The target, a SnoaL-like domain-containing protein from Actinomycetes: MDEKSVTELVGRYIAIWNESDDRARRALLDDVFTPGATYVDPNTAAEGAPAIDRYIAAAQRNFGGMSFTFGEVLTHHDAVHFAWQVGPAGGAPVVGGFDVAWLDGGRIARLYGFFTGC

The starting binder, a nanobody: EVQLVESGGGLVQPGGSLRLSCAASGFTLYMYVDSWVRQAPGKGLEWVADIWQYSGEAYYVDSVKGRFTISRDNAKKSLYLQMNSLRAEDTAVYYCARSNIGVEDRLNFQHRGQGTLVTVSS

Modelled complex:
Amino acid sequence: MDEKSVTELVGRYIAIWNESDDRARRALLDDVFTPGATYVDPNTAAEGAPAIDRYIAAAQRNFGGMSFTFGEVLTHHDAVHFAWQVGPAGGAPVVGGFDVAWLDGGRIARLYGFFTGC
Amino acid sequence: EVQLVESGGGLVQPGGSLRLSCAASGFTLYMYVDSWVRQAPGKGLEWVADIWQYSGEAYYVDSVKGRFTISRDNAKKSLYLQMNSLRAEDTAVYYCARSNIGVEDRLNFQHRGQGTLVTVSS
């Protein structure tokens, strides 16, 4: 995928975290992830769309009313790196980190999330 | 590593109040839910209340609703349990605990303090 297409994919991934409607969130998730995708961060190791969706819903409850954003997207071959932040709209971030992902057919097949604190 | 240290327990008459405190130290890079759990003499561990880290949403076991209030002060890195209208059945060792947000069993926590004794003398 070219850099523009990867950046658009990352934007759709972040939109999952900002979508509070359960059906809309699941539809976005199915568009972004491969059917057998894995998601790993310090809190979970989830496999498949239902497990990833349940985890994101739990995390959204923890960040209720906050917004997720992303920074610079770096990509080569099927590897992607991007920074992210979450915090109150118009306020300072409360959590930040970065993700590394592996793509398959224009979707995320594997994603590894890391928290940088602050 | 996270350390949790409870304080504020003691002897109180029925109908009285106590405020429990839990001091958290250490740094963690992951999301969690903080809780109070208790163990009455000769009984198993019971979940009492939890509070979500950033949203501040709180949940209670039915037996304490309207009497107990869980709260957090992020600046002081502290968790509290305000206990009002105490009853003899509230007599227990109270523990603060910390769990991953992805864990559904509230008694399957990653960290727990050493506890503080609350005795409600009838």

The site spans a helical stretch of the target (Arg54, Tyr55, Ala58, Ala59, Arg61, Asn62, Phe63), strand residues Val94, Val95 and Phe115, and loop residues including Pro42, Asn43 and Met66. The binder's CDR1 starts against target Pro42, Asn43, Ala59, Phe63 and Phe115, its CDR2 gathers around target Arg61 and Asn62, and its CDR3 meets Asn43 and the helix. Numbering is sequential along each chain and follows no antibody scheme. All structures and binding outcomes here are computed predictions, not measurements.

Mutant 1 changes binder methionine 31 to isoleucine, tryptophan 52 to glutamate and glutamine 53 to leucine. The methionine rests on target Ala59, Phe63 and Phe115, the tryptophan covers Arg61 and Asn62, and the glutamine's backbone hydrogen-bonds to Asn62. Predicted affinity is far lower than for the starting design, and the binder cannot be placed reliably. Losing both a flexible hydrophobic side chain and a broad ring may remove too much packing.

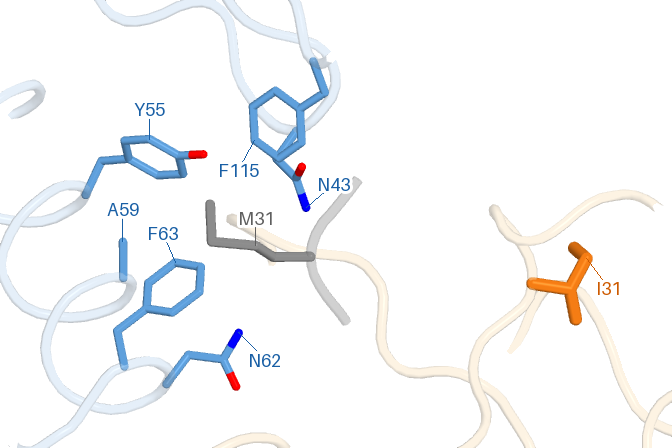
Methionine 31 to isoleucine, overlaid on the earlier pose near target Ala59, Phe63 and Phe115, with the old side chain gray, the new one orange and target residues blue. Dashes in these pictures mark polar contacts in a single prediction; the discussion ignores those that don't recur across predictions.

Mutant 2 changes binder leucine 29 to isoleucine, tyrosine 30 to tryptophan, tyrosine 54 to glutamine and asparagine 100 to leucine. In that order, the old residues touch target Phe115; Pro42 and Asn43; Asn62, Phe63, Val94 and Val95; and Asn43. The set is predicted to impair binding severely, and no credible complex emerges. Polar glutamine may suit the hydrophobic patch around target Phe63 poorly, though its effect is not isolated.

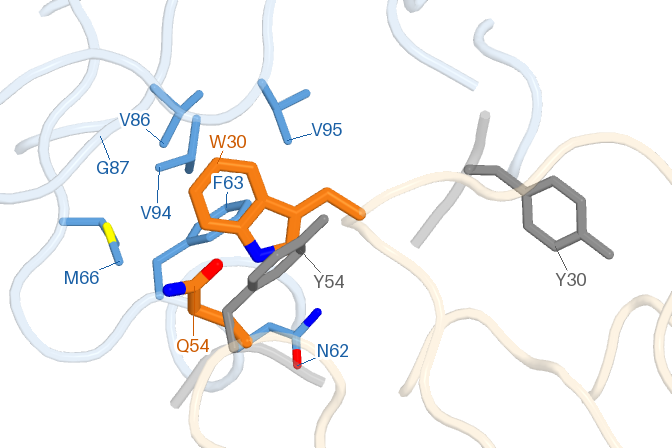
Tyrosine 54 to glutamine and tyrosine 30 to tryptophan, with target Asn62, Phe63, Val94 and Val95.

Mutant 3 takes binder leucine 29 to serine, tyrosine 30 to isoleucine, methionine 31 to phenylalanine and asparagine 100 to phenylalanine. Together the originals cover target Pro42, Asn43, Ala59, Phe63 and Phe115. Predicted affinity is much lower, with a pose too uncertain to read. Reshaping three consecutive CDR1 residues plausibly spoils that loop's fit.

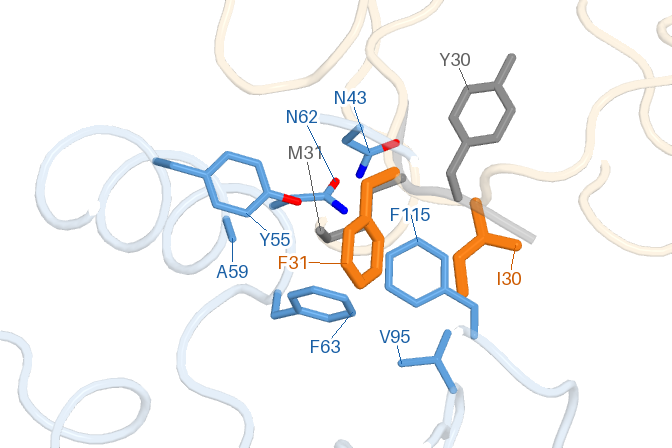
Methionine 31 to phenylalanine and tyrosine 30 to isoleucine, with target Asn43, Phe63 and Phe115.

Mutant 4 changes binder tyrosine 59, which only grazes target Arg61, to glutamate. This is predicted to improve binding. The glutamate forms a salt bridge with Arg61, and binder Glu57 now lies against the same arginine. A carboxylate probably makes better use of that positive charge than a marginal ring contact does. This becomes the best design so far, and the change carries forward.

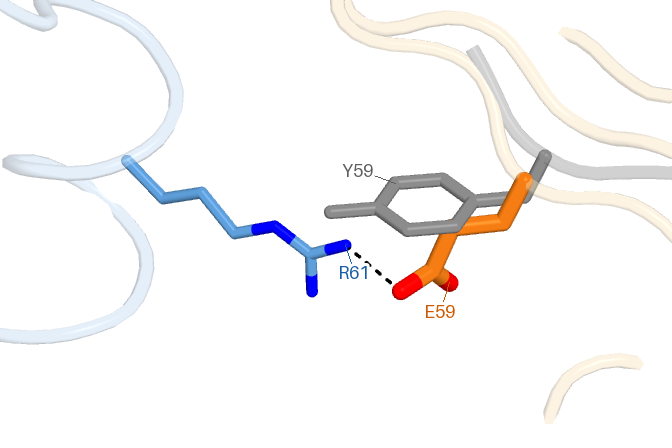
Tyrosine 59 to glutamate, with target Arg61.

Mutant 5 changes binder leucine 29 to phenylalanine, methionine 31 to valine and tryptophan 52 to aspartate. The leucine brushes target Phe115, the methionine contacts Asn43, Phe63 and Phe115, and the tryptophan lies over Ala58, Arg61 and Asn62. Against the best design so far, predicted affinity is far lower. No dependable pose results. As in mutant 1, a branched residue at 31 comes with an acid at 52, and either could cost packing.

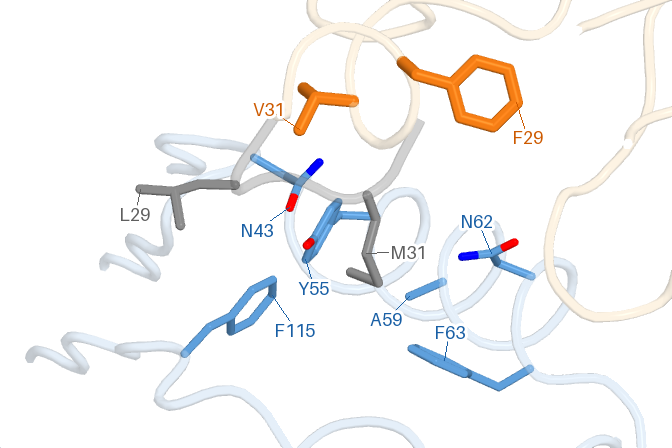
Methionine 31 to valine and leucine 29 to phenylalanine, overlaid on the earlier pose near target Asn43, Phe63 and Phe115.

Mutant 6 changes binder tyrosine 54 to leucine, asparagine 100 to alanine and glutamate 104 to glutamine. The tyrosine sits on the target's Phe63 patch, the asparagine hydrogen-bonds to target Asn43, and the glutamate pairs with target Arg54. Predicted affinity is about the same, and the changes are not kept. The leucine retains a backbone bond to target Asn62 and touches Phe63, Met66 and Val94, while the asparagine's bonds and the salt bridge disappear. New CDR1 contacts with target Asn62, Val95 and Phe115 may offset the losses.

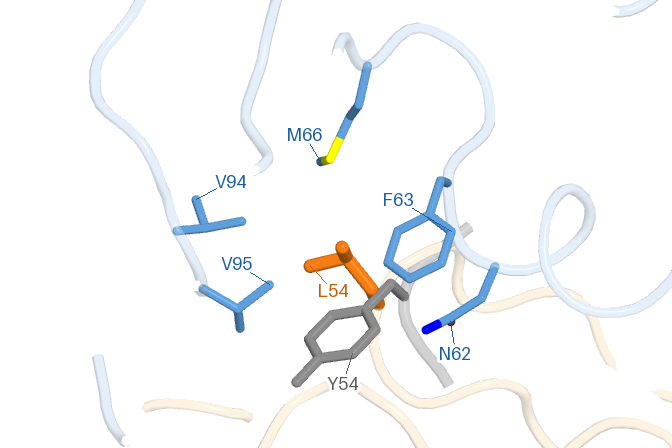
Tyrosine 54 to leucine, with target Asn62, Phe63, Met66 and Val94.

Mutant 7 changes binder leucine 29, at the edge of target Phe115, to valine. Predicted affinity is lower. The valine settles on target Pro42, while binder Tyr30 loses its contact with that proline. In this setting, the branched side chain may shift CDR1 and displace a more useful ring contact.

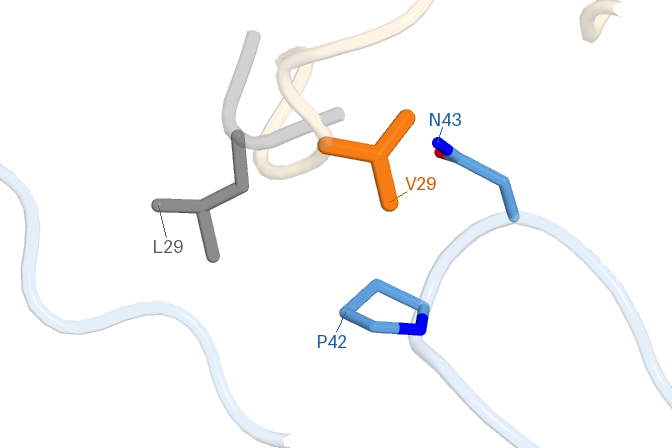
Leucine 29 to valine, with target Pro42 and Asn43.

Mutant 8 takes binder leucine 29 to glycine, tryptophan 52 to tyrosine, glutamate 59 to tyrosine and asparagine 108 to arginine. The leucine skims target Phe115, the tryptophan covers the helix, the glutamate pairs with Arg61, and the asparagine has no lasting contact. The combination is predicted to impair binding greatly and yields no trustworthy pose. Undoing the salt bridge likely contributes, and glycine may loosen CDR1.

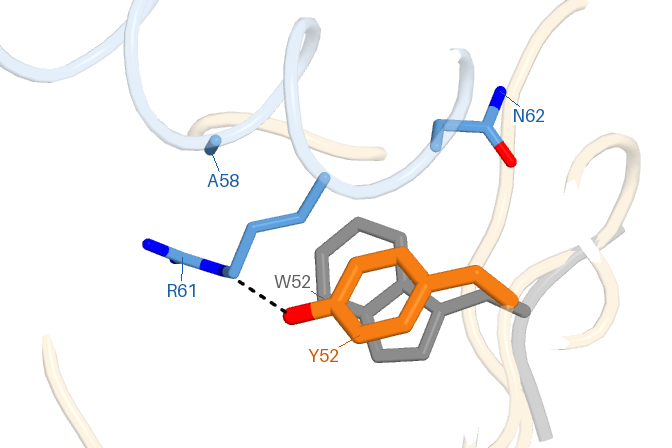
Tryptophan 52 to tyrosine, with target Ala58, Arg61 and Asn62.

Mutant 9 changes binder tyrosine 30 to arginine, glutamate 57 to tyrosine, glutamate 59 to aspartate and asparagine 100 to histidine. The tyrosine rests on target Pro42, both glutamates pair with Arg61, and the asparagine bonds to Asn43. Predicted affinity is far lower, and the binder's placement is unresolved. Removing one acid and shortening the other may weaken the hold on target Arg61, although the other changes could matter as much.

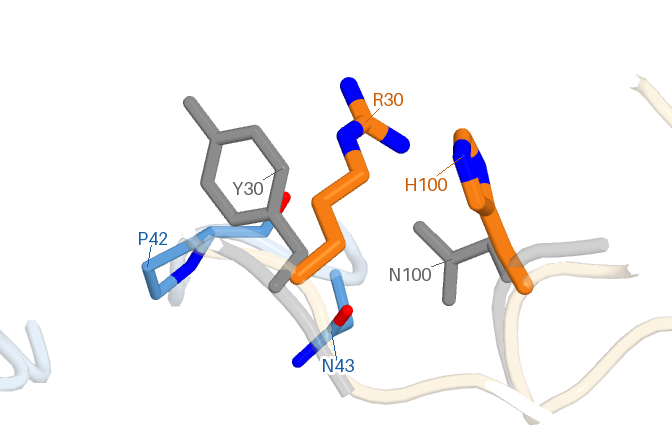
Tyrosine 30 to arginine and asparagine 100 to histidine, with target Pro42 and Asn43.

Mutant 10 changes binder isoleucine 101, which lies against target Tyr55 and Ala59, to valine. The change is predicted to impair binding. Valine touches target Ala58, Ala59 and Asn62 but misses Tyr55. Binder Met31 picks up target Tyr55 and Ala59, and binder Tyr30 trades Pro42 for Phe115. With these neighbours, one methyl group fewer seems to prompt less favorable packing.

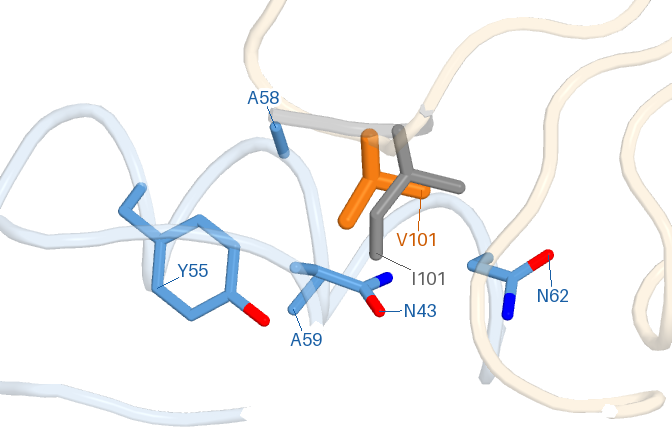
Isoleucine 101 to valine, with target Tyr55, Ala58, Ala59 and Asn62.

Mutant 11 changes binder glutamate 57 to glycine. The glutamate lies along target Arg61 and forms a salt bridge with it. Predicted affinity comes out lower. Glycine makes no persistent contact, and binder Tyr54 loses its backbone bond to target Asn62. The lost charge pair and a more flexible CDR2 are both plausible causes.

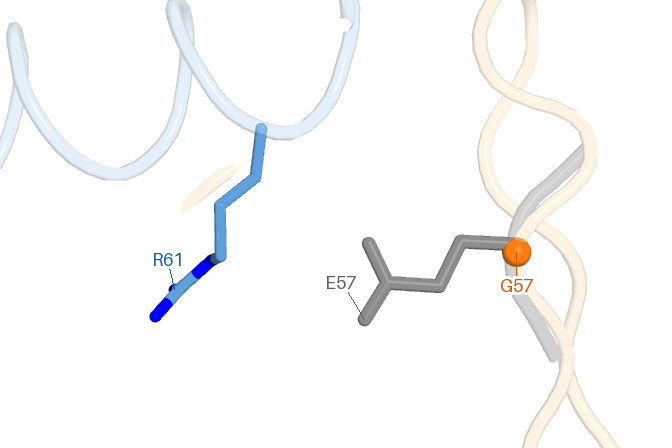
Glutamate 57 to glycine, with target Arg61.

Mutant 12 changes binder tryptophan 52 to tyrosine, tyrosine 54 to leucine and isoleucine 101 to valine. The tryptophan covers target Ala58, Arg61 and Asn62, the tyrosine occupies the Phe63 patch, and the isoleucine meets Tyr55 and Ala59. Predicted affinity is higher, and all three changes enter the best design so far.

The new tyrosine hydrogen-bonds to target Arg61, the leucine reaches Met66, and the valine's backbone bonds to Asn43. CDR1 gains the same contacts as in mutant 6, and binder Tyr30 again leaves target Pro42. No single change can take the credit. Since the valine alone lowers predicted affinity, the smaller side chains may work by letting the loops settle together.

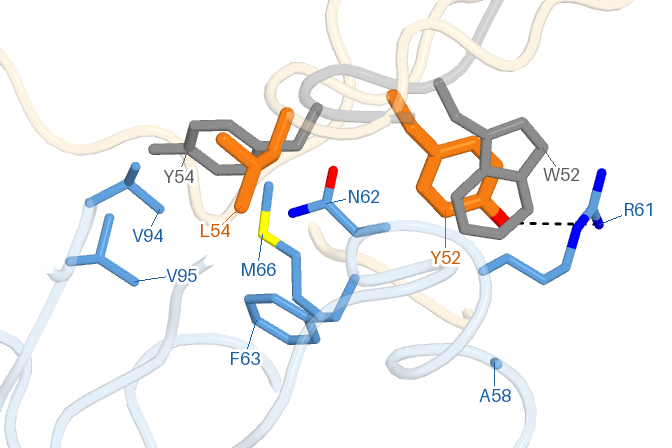
Tyrosine 54 to leucine and tryptophan 52 to tyrosine, with target Arg61, Asn62, Phe63 and Met66.

Mutant 13 changes binder phenylalanine 27 to glutamate, leucine 29 to valine, leucine 54 to tyrosine and asparagine 100 to proline. The phenylalanine has no stable contact, the leucines touch target Phe115 and the Phe63 patch respectively, and the asparagine bonds to the backbone of target Asn43. Together they are predicted to improve binding, and all four carry forward.

The glutamate stays clear of the target, the valine and proline make only glancing contact, and the tyrosine lies on target Asn62, Phe63 and Val94. Binder Tyr30 regains target Pro42 and binder Val101 meets Asn62, though some backbone bonds to Asn62 are lost. These contacts do not readily explain the gain. Proline may stiffen CDR3 helpfully, but that is untested on its own.

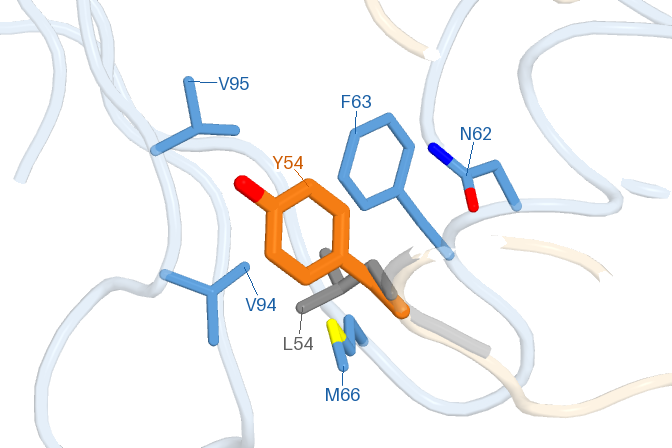
Leucine 54 to tyrosine, with target Asn62, Phe63, Met66 and Val94.

Mutant 14 changes binder glycine 102, just within reach of target Tyr55 and Ala58, to phenylalanine. Predicted affinity is much lower. The ring contacts target Arg54, Tyr55 and Ala58, but binder Val101 loses its backbone bond to target Asn43. CDR3 probably needs glycine's small size or backbone freedom here more than it needs extra packing.

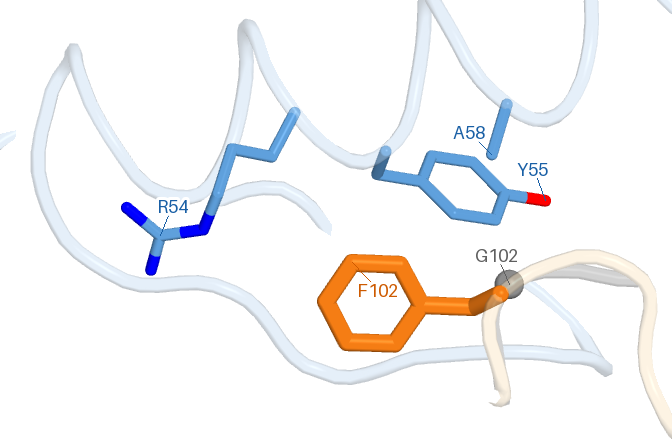
Glycine 102 to phenylalanine, with target Arg54, Tyr55 and Ala58.

Mutant 15 changes binder tyrosine 52 to phenylalanine. The tyrosine lies on target Arg61 and Asn62 and hydrogen-bonds to the arginine. Predicted affinity is essentially unchanged, so tyrosine stays. Phenylalanine keeps the packing without the bond, suggesting that the ring matters more than the hydroxyl.

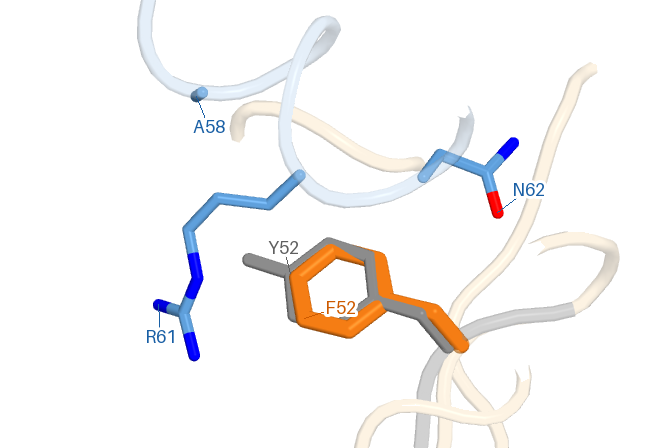
Tyrosine 52 to phenylalanine, with target Ala58, Arg61 and Asn62.

Mutant 16 changes binder tyrosine 30, which rests on target Pro42, to phenylalanine. Predicted binding holds about level, and the change is not adopted. The new ring touches target Pro42 and Asn43. Aromatic faces pack well against proline, so this hydroxyl also looks dispensable.

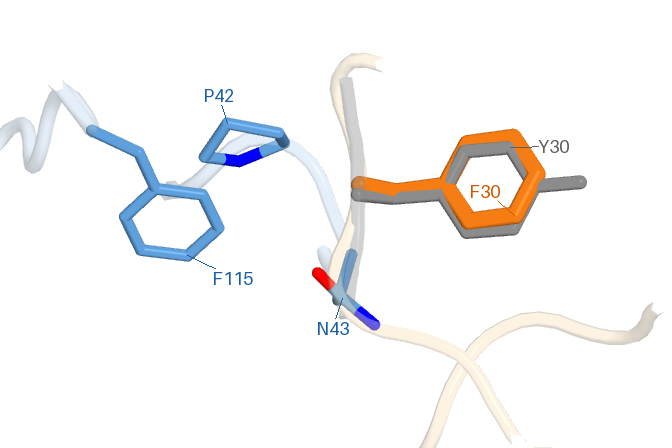
Tyrosine 30 to phenylalanine, with target Pro42, Asn43 and Phe115.

Mutant 17 takes binder tyrosine 32 to histidine, tyrosine 54 to tryptophan, glutamate 57 to asparagine and valine 101 to isoleucine. The first tyrosine grazes target Asn62 and the second covers the Phe63 patch. The glutamate pairs with target Arg61, and the valine touches Ala59 and Asn62 while its backbone bonds to Asn43. The set is predicted to impair binding sharply. Tryptophan and isoleucine reach more of the target, but the salt bridge and the backbone bonds from binder positions 54 and 101 vanish. The added bulk may push the loops out of hydrogen-bonding register.

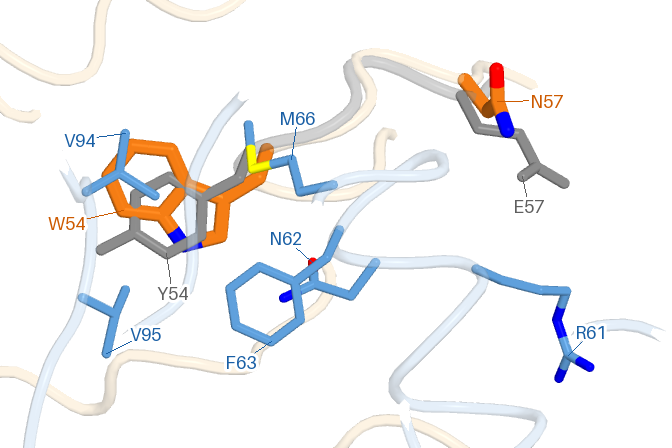
Tyrosine 54 to tryptophan and glutamate 57 to asparagine, with target Arg61, Asn62, Phe63 and Val94.

Mutant 18 changes binder tyrosine 30 to phenylalanine, glutamate 59 to tyrosine and valine 101 to isoleucine. The old residues respectively touch target Pro42, pair with Arg61, and contact Asn43, Ala59 and Asn62. Predicted affinity is far lower. The Pro42 contact survives, but a hydrogen bond replaces the salt bridge, and isoleucine again lacks the backbone bond to Asn43. Because the phenylalanine is neutral alone, the other two changes are the likelier causes.

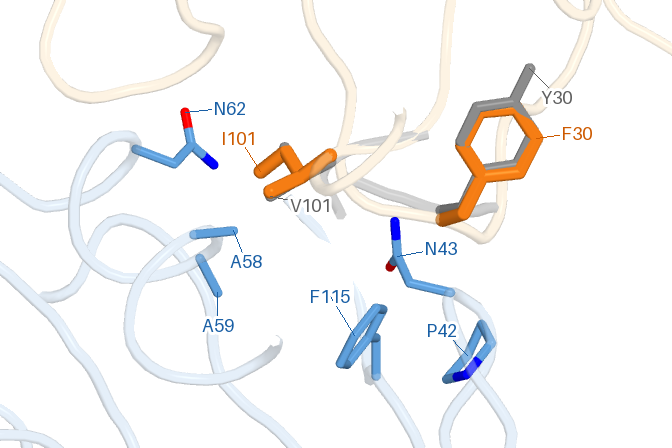
Valine 101 to isoleucine and tyrosine 30 to phenylalanine, with target Pro42, Asn43, Ala59 and Asn62.

The best design overall is mutant 13: EVQLVESGGGLVQPGGSLRLSCAASGETVYMYVDSWVRQAPGKGLEWVADIYQYSGEAEYVDSVKGRFTISRDNAKKSLYLQMNSLRAEDTAVYYCARSPVGVEDRLNFQHRGQGTLVTVSS

It differs from the start by phenylalanine 27 to glutamate, leucine 29 to valine, tryptophan 52 to tyrosine, tyrosine 59 to glutamate, asparagine 100 to proline and isoleucine 101 to valine. Its predicted affinity is far higher than the starting design's, with moderate confidence in the modelled interface.

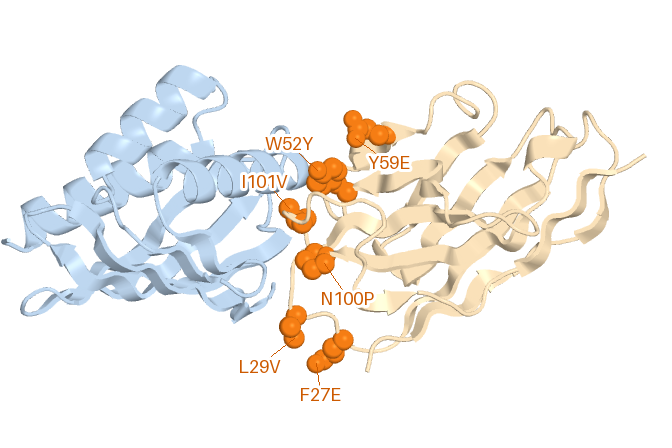
The whole final complex, with the target pale blue, the binder pale orange and side chains that differ from the start as orange spheres.

For this target, the predictions favor glutamates at binder positions 57 and 59, both paired with target Arg61 and each supported by a single change. They favor rings at binder 52, over target Arg61 and Asn62, and at binder 30, on target Pro42, with tyrosine and phenylalanine serving about equally. The hydrophobic surface around target Phe63 suits methionine at binder 31, although that residue is never varied alone, and tyrosine or leucine at binder 54. Backbone bonds from binder 53 to 55 hold target Asn62, and those from binder 31 and 101 hold target Asn43.

In CDR3, the predictions favor the compact run of Pro100, Val101 and Gly102, with the caution that valine at 101, like valine at 29, is favored only alongside other changes. They argue against removing either acid beside target Arg61, placing a large ring at binder 102, replacing several CDR1 contact residues at once, and gaining side-chain packing at the cost of the backbone bond from binder 101 to target Asn43.